# Fitting a nanobody to a dehydrogenase E1 domain

Binding a surface that mixes oily side chains with charged ones poses a chemical problem: a partner must displace water and make up for the interactions that water provided. Here that surface belongs to a dehydrogenase E1 component domain-containing protein, and the binder is a nanobody. All structures and outcomes below come from a structure prediction model rather than measurement, so real binding may differ.

Target sequence: MTKEKLINFEKDIAKLFEQAKIPYPVHLSGGNEEQLIKIFKKIKKRDYIFSTHRSHYHYLLKGGNPERLKKMILEGKSMHVFNKKFNFLSSSIVAGTCSIAAGVALALKRKKTKRHVWCFIGDGAEDSGHFYEAVKYVNGHKLPCTFIIEDNNRSVETPKIARYGRAKVKWPGCVKRYRYNPTYPHVGIGKWVELCGKKVGGSSF

Starting nanobody: QVQLVETGGGLVQPGGSLRLSCTASGFTIKGLPATWYRQAPGKQRELVAVIVEQFDIINYTDSVRGRFTISRDNTKNMVYLQMNSLKPEDTAVYYCNVLSVSSWGQGTQVTVSS

The predicted pose of the binder on its target:
């Protein structure tokens, strides 16, 4: 899967959404193609992926079929995907996957496999209690699990210092972060399709 | 309102048994991954059990393997933890997580002592 194929897939979905052919919320990926291509060079076929509601690039880079993904998007089923054949699970519940990912990593360590768990989260999810507890458990037991924070480089209203006191949170080595500038809005729903003919160009993400 | 409530804890003698229940409301648990975690006083919350049917994974932390069983009843919308041969080191507050909830609940206290 190349950068161009990833971008063109999302452009096709965006076009279908602009044509009002997708009556469901859509969370498009964009601006993180190169970062994810690098990360997925480290991810083996037998590894487990826990993905987010913004899952299209994760699915495609893991080896998911683009036509099957497109069909799921058209049917409103793409935010909650389970696929055993390439060990993929996505959920719209941010951070809720973290405790599950830690449990899968424990199972892998017990079986003494070389498989790894890769758990993607948005930067908003890094403040969740599920994330903190999962990170502590994975790190303390040296489980085969890496959490990847996808930082969309947008300002947060409340600084982290105010929530954690004066110290920044220092994550252990099982937590990785990358930053990107998103090329699509957070979500395509509601107001940007409220006047279909008026919004055809304006709701283009 | 989406909620998980843990029940079934209590005081039990070593060697005894308890069945913990995790009742889901506001959503359906069928097909969702689930875990049990526990936290003893002054310690970090630790994994106890996990079930991900889609990956054919049911597993347990070493200290409870062979004694505890995670299961579910989709008709009652519940997740269970059957705890047998309880030991004093199993004393903790037990928490469930099902993939539709992003925060810990109140938990249920299990106390194993003579």
């Amino acid at each position: 899967m190349t950068k161009e194929k990833l971008i063109n897939f999302e452009k096709d979905i965006a076009k279908l959404f602009e044509q009002a052919k997708i009556p469901y919320p859509v969370h498009l990926s964009g601006g993180n193609e190169e970062q994810l291509i690098k990360i997925f060079k480290k991810i083996k076929k037998r590894d487990y992926i826990f993905s987010t509601h913004r899952s299209h690039y994760h699915y495609l880079l893991k080896g998911g079929n683009p036509e099957r993904l497109k069909k799921m998007i058209l049917e409103g089923k793409s935010m909650h995907v389970f696929n055993k054949k390439f060990n993929f699970l996505s959920s719209s519940i941010v951070a809720g996957t973290c405790s599950i990912a830690a449990g899968v990593a424990l199972a892998l360590k017990r079986k003494k496999t070389k498989r790894h768990v890769w758990c993607f989260i948005g930067d908003g999810a890094e403040d969740s209690g599920h994330f903190y507890e999962a990170v502590k458990y994975v790190n303390g037991h040296k489980l085969p699990c890496t959490f990847i924070i996808e930082d969309n480089n947008r300002s947060v209203e409340t600084p982290k210092i105010a929530r954690y006191g004066r110290a920044k949170v220092k994550w252990p080595g099982c937590v990785k972060r990358y930053r990107y500038n998103p090329t699509y809005p957070h979500v395509g729903i509601g107001k940007w399709v409220e006047l279909c003919g008026k919004k055809v160009g304006g709701s283009s993400f | 309102q989406v909620q998980l409530v843990e029940t079934g804890g209590g005081l039990v003698q070593p060697g005894g048994s308890l069945r913990l229940s995790c009742t889901a409301s506001g959503f359906t648990i069928k097909g969702l991954p689930a875990t049990w975690y526990r936290q003893a006083p002054g310690k970090q919350r630790e994994l106890v059990a996990v079930i991900v049917e889609q990956f054919d994974i049911i597993n347990y932390t070493d200290s409870v393997r062979g004694r505890f069983t995670i299961s579910r009843d989709n008709t009652k919308n519940m997740v269970y933890l059957q705890m047998n041969s309880l030991k004093p080191e199993d004393t903790a507050v037990y928490y469930c997580n099902v993939l539709s909830v992003s925060s810990w609940g109140q938990g249920t206290q299990v106390t194993v002592s003579s």

Residues are numbered sequentially along each chain, not by an antibody scheme. Each design is built on and compared with the running best, initially the starting nanobody.

## Across the three CDR loops

Q: If the Ser100Phe and Ser102Gly variant were made, would it lose grip on the target?

A: No, its predicted grip stays about the same. In CDR3, Phe100 rests against the target's His80 and Ile93, where serine only grazes Ile93. However, position 102 loses its backbone hydrogen bond to target Ser128, and binder Leu99 leaves target Gly96. Gains and losses may cancel, and neither substitution is kept.

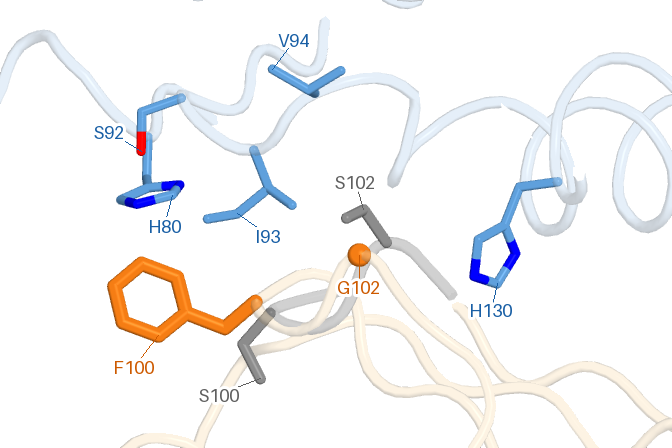
Ser100Phe and Ser102Gly, with old side chains in gray, new in orange, and target residues including His80, Ile93 and His130 in blue. Throughout, dashed lines are the polar contacts of just the one model drawn; only those that persist from model to model count as bonds in the text.

Q: Would you expect Gly31Asp in CDR1 and Gln54Lys in CDR2 to help this binder engage the target?

A: Yes, they are predicted to help. As before, position 31 skims target Phe82 and position 54 lies against it, but binder Pro33 and Val52 now meet that ring too. Fuller burial of the ring may explain the gain, though neither substitution can be credited alone. This design becomes the running best.

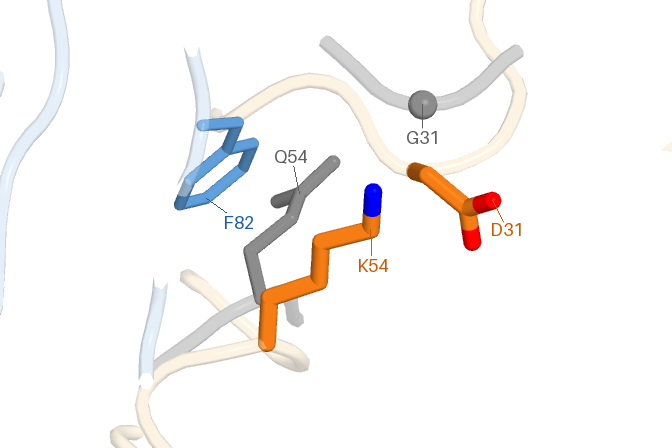
Gly31Asp and Gln54Lys beside target Phe82.

Q: Is Asn97Asp in CDR3 likely to make the binder stickier toward the target?

A: No, it is predicted to be far less sticky. Asn97 hydrogen-bonds to target Ser99 and leans on target His130, whereas aspartate hardly reaches either. Binder Tyr37 and Ser103 also lose their hydrogen bonds to those residues. A negative charge is probably costly to bury here, and the substitution is dropped.

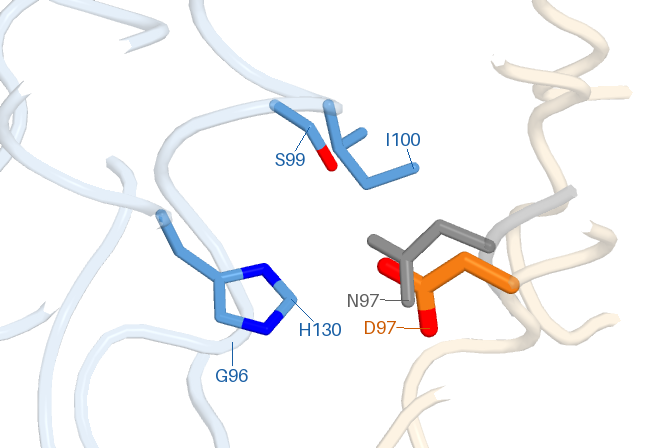
Asn97Asp with target Gly96, Ser99, Ile100 and His130.

## CDR2 and the helix it faces

Q: Does binding survive Asn59Tyr in CDR2 and Ser102Ile in CDR3 intact?

A: No, modelled binding weakens greatly. Tyr59 lies along target Leu106, Ala107 and Arg110, but the hydrogen bonds to Arg110 from binder positions 59 and 60 disappear. Ile102 meets target Ile93 while giving up the backbone bond that Ser102 makes to target His130 in the running best. Nonpolar contact apparently fails to repay the lost polar bonds, and neither substitution is kept.

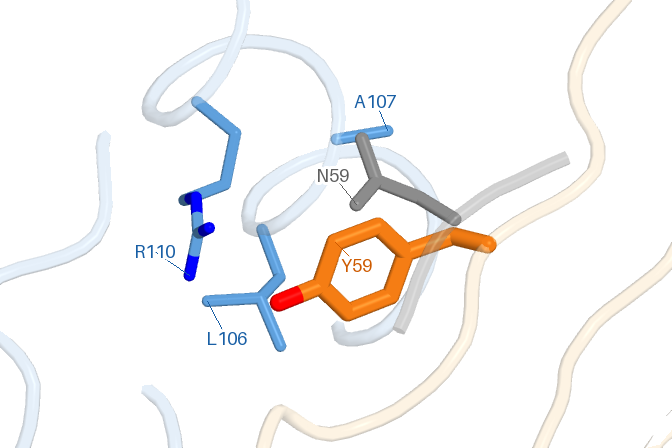
Asn59Tyr with target Leu106, Ala107 and Arg110.

Q: What would you expect if Ile57Trp were applied to CDR2?

A: Expect much weaker binding. Ile57 nestles against Val104 and Ala107 on a target helix. With tryptophan, the binder cannot be placed reliably, so there are no new contacts to interpret. The indole ring may simply be too large for the space, and Ile57 stays.

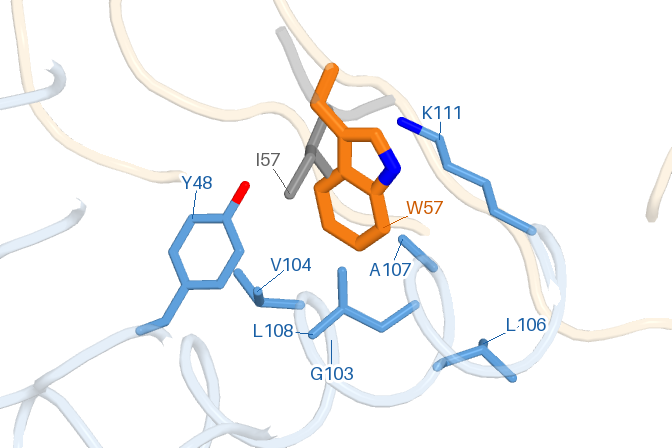
Ile57Trp, overlaid on the earlier design's pose, near target Tyr48, Val104, Ala107 and Lys111.

Q: Is Ala34Phe in CDR1, together with Val52Asn in CDR2, deleterious to binding?

A: Yes, the pair is predicted to be strongly deleterious. Ala34 only brushes target Ile100, while Val52 touches target Phe82. The variant yields no dependable arrangement of the complex. Added bulk at 34, a polar amide at 52, or both could be responsible, and both are discarded.

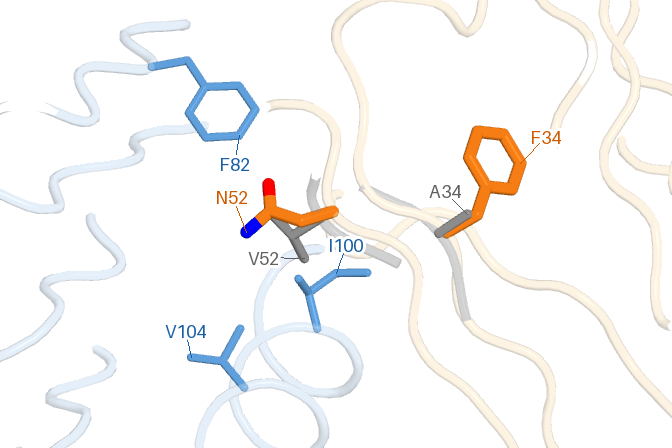
Ala34Phe and Val52Asn, overlaid on the earlier pose, with target Phe82, Ile100 and Val104.

Q: If the Asn59Asp variant were made, would it lose grip on the target?

A: No, its predicted grip tightens. This CDR2 residue still sits against target Ala107 and Arg110, but its hydrogen bond to the arginine becomes a salt bridge. Matching the charge without adding bulk seems to outweigh the loss of two other links to Arg110, a backbone hydrogen bond from binder Tyr60 and a salt bridge from binder Asp62. Asp59 joins the running best.

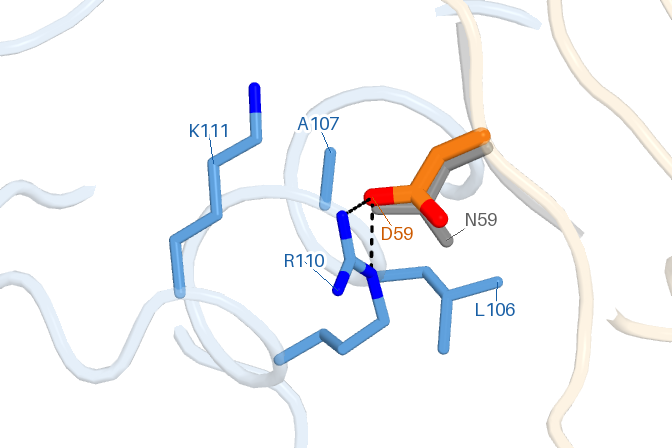
Asn59Asp with target Leu106, Ala107, Arg110 and Lys111.

## Around the target's strands and neighboring loop

Q: Would you expect Asp59Asn in CDR2 and Leu99Asp in CDR3 to help engagement?

A: No, they are expected to hinder it severely. Asn59 reduces the salt bridge with target Arg110 to a hydrogen bond, undoing the previous gain. Leu99 fits among target Leu89, Ser91, Gly96 and Thr97, whereas Asp99 hydrogen-bonds to Ser91 and Thr97. Those bonds probably cannot pay for burying a charge, even with binder Phe55 gaining contacts elsewhere. The running best is unchanged.

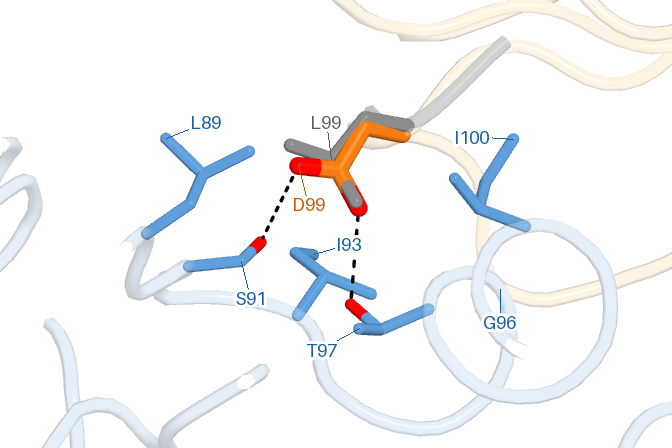
Leu99Asp among target Leu89, Ser91, Gly96 and Thr97.

Q: Is Leu99Ile likely to make the binder stickier?

A: No, predicted binding is essentially unchanged. Isoleucine keeps contact with target Leu89, Ser91 and Thr97 and exchanges Gly96 for Ile100, while binder Trp104 gains a backbone hydrogen bond to target His130. This spot seems to accept either branched hydrocarbon. Leu99 is retained.

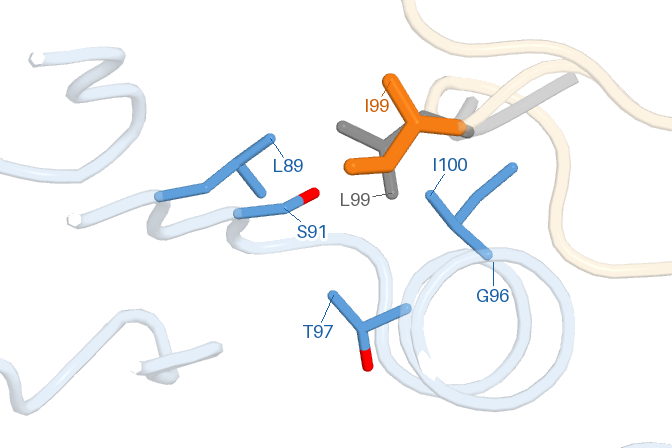
Leu99Ile with target Leu89, Ser91, Thr97 and Ile100.

Q: Does binding survive Val52Ala in CDR2 intact?

A: No, computed binding weakens. Valine reaches target Phe82, but the shorter alanine makes no lasting contact with the target. This supports the idea that covering the aromatic ring matters, and Val52 stays.

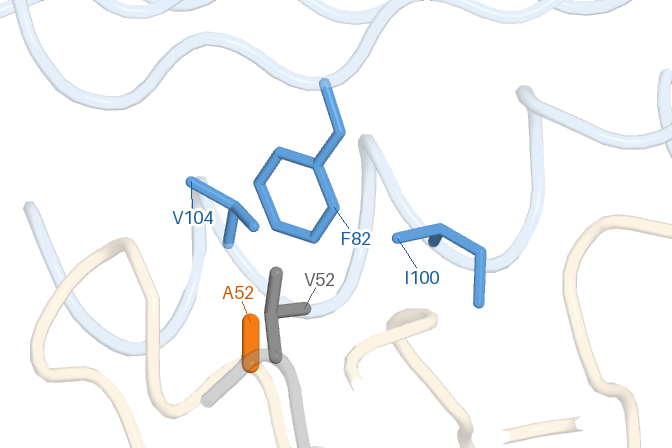
Val52Ala with target Phe82, Ile100 and Val104.

Q: What would you expect if Phe55Val and Asp59Arg were both applied to CDR2?

A: Expect far weaker binding. Phe55 spreads over target Tyr48, Phe82, Lys84 and Asn87, and Asp59 pairs with target Arg110. No trustworthy placement emerges for the variant. Valine would cover less surface and arginine could repel Arg110, but their effects cannot be separated. Neither is carried forward.

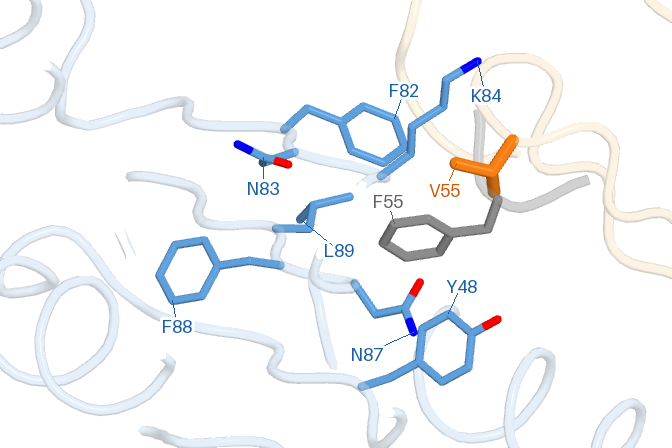
Phe55Val, overlaid on the earlier pose, with target Tyr48, Phe82, Lys84 and Asn87.

## Near the target's Ile100 and His130

Q: Is Ala34Leu in CDR1, combined with Ser103Leu in CDR3, deleterious to binding?

A: Yes, highly deleterious in the prediction. Ala34's faint touch on target Ile100 and Ser103's backbone hydrogen bond to target His130 both vanish, and neither leucine finds a steady partner. Binder Thr61, Arg65 and Leu99 also lose contacts with target Tyr137, Arg110 and Ser91, respectively. Such scattered losses suggest that the binder shifts as a whole. The design is set aside.

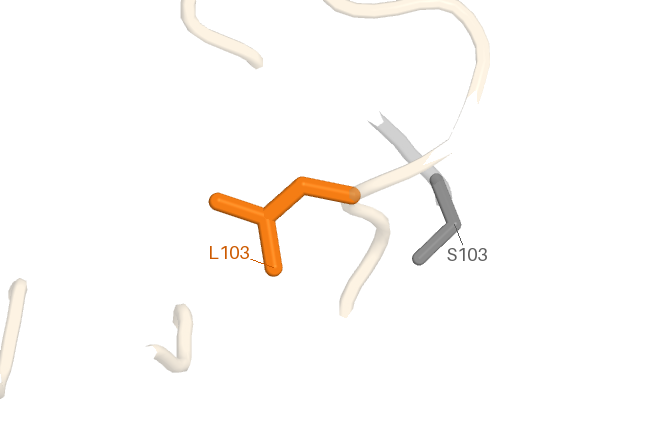
Ser103Leu, with the old binder overlaid on the new pose and no target residue near enough to draw.

Q: If Val50Gln in CDR2 and Ser102Tyr in CDR3 were made together, would the binder lose grip?

A: Yes, its predicted grip loosens sharply. Val50 sits against target Gly103, and Ser102's backbone bonds to target His130. The variant's position is too uncertain to assign contacts. Glycine permits a close approach that a longer, polar glutamine might spoil, though the bulky tyrosine could equally be at fault. Neither is kept.

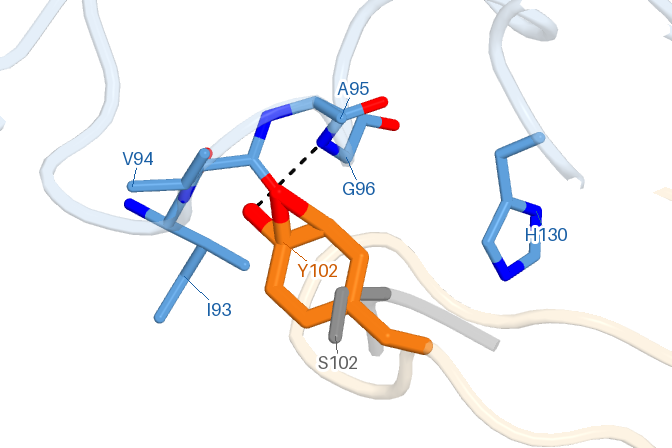
Ser102Tyr with target Ile93, Val94, Ala95, Gly96 and His130.

Q: Would you expect Pro33Arg in CDR1 to help this binder engage the target?

A: No, it is predicted to hinder engagement greatly. Proline's compact ring tucks against target Leu89 and Ile100, while the arginine variant has no reliably modelled fit. A long, charged side chain is presumably ill suited to this oily patch, so Pro33 remains.

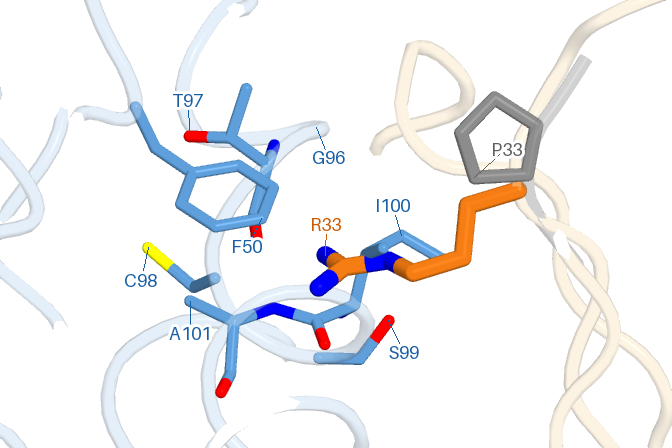
Pro33Arg, overlaid on the earlier pose, near target Phe50, Thr97, Ser99 and Ile100.

Q: Is Asn97Leu in CDR3 likely to make the binder stickier?

A: No, computed binding is about the same. Leucine gives up the hydrogen bond to target Ser99, keeps contact with target His130 and adds target Gly96. The bond therefore looks replaceable, which suggests that charge is the main trouble with Asn97Asp. The running best keeps Asn97.

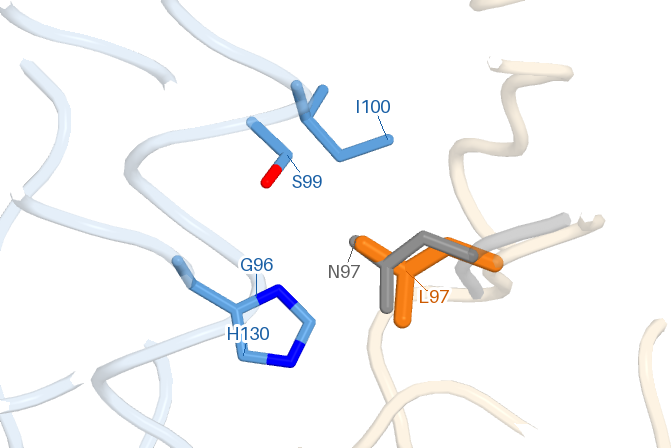
Asn97Leu with target Gly96, Ser99, Ile100 and His130.

## The CDR2 tip and the end of CDR3

Q: Does binding survive Phe55Trp and Ser103Thr intact?

A: Yes, and it is predicted to improve. Trp55 keeps phenylalanine's contacts with target Tyr48, Phe82, Lys84 and Asn87 and extends to Phe50, Phe88, Leu89 and Val104. It also hydrogen-bonds to the backbone of target Asn83, and binder Lys54 gains contact with target Lys84. Thr103 preserves serine's backbone bond to target His130. The contacts point toward the broader ring, but neither substitution is examined alone. Both are carried forward.

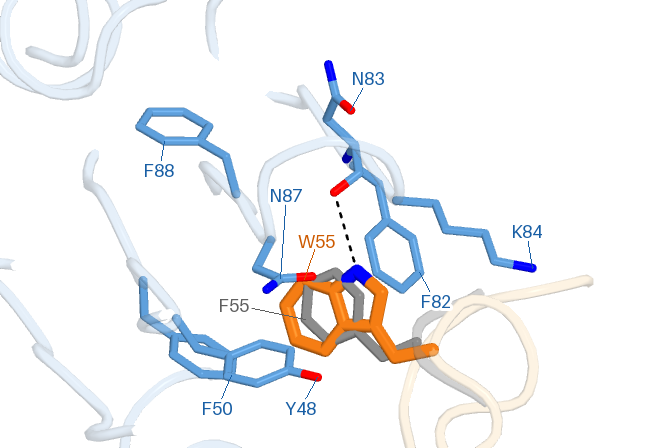
Phe55Trp with target Tyr48, Phe50, Phe82, Asn83, Lys84, Asn87 and Phe88.

## The whole interface

The best design overall carries Gly31Asp, Gln54Lys, Phe55Trp, Asn59Asp and Ser103Thr. It is predicted to bind far better than the starting nanobody, with a confidently modelled interface.

Final nanobody: QVQLVETGGGLVQPGGSLRLSCTASGFTIKDLPATWYRQAPGKQRELVAVIVEKWDIIDYTDSVRGRFTISRDNTKNMVYLQMNSLKPEDTAVYYCNVLSVSTWGQGTQVTVSS

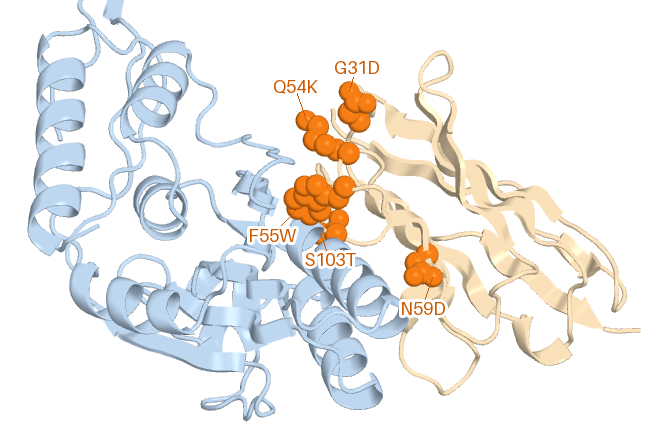
The final complex, with the target in pale blue, the binder in pale orange and side chains that differ from the start as orange spheres.

The predictions favor a binder that covers the target's nonpolar surface with side chains sized to fit. That means a large aromatic at binder position 55, valine at 52 against target Phe82, and compact Pro33 and Ile57. Position 99 takes leucine or isoleucine.

Among polar contacts, they favor aspartate at binder position 59 opposite target Arg110, and backbone hydrogen bonding from the end of CDR3 to target His130. Nearby, binder position 97 does best uncharged. Binder Asp56 pairs with target Lys84, and framework residues Tyr37, Arg45, Leu47 and Trp104 also engage the target, though none of these is varied.

The predictions disfavor charge at binder positions 33, 97 and probably 99, extra bulk at 57, and trimming 52 to alanine. Larger residues at 34, 50 and 102, tyrosine or arginine at 59, valine at 55 and leucine at 103 also appear in poorly performing designs, but only alongside a second substitution, so those warnings are less certain.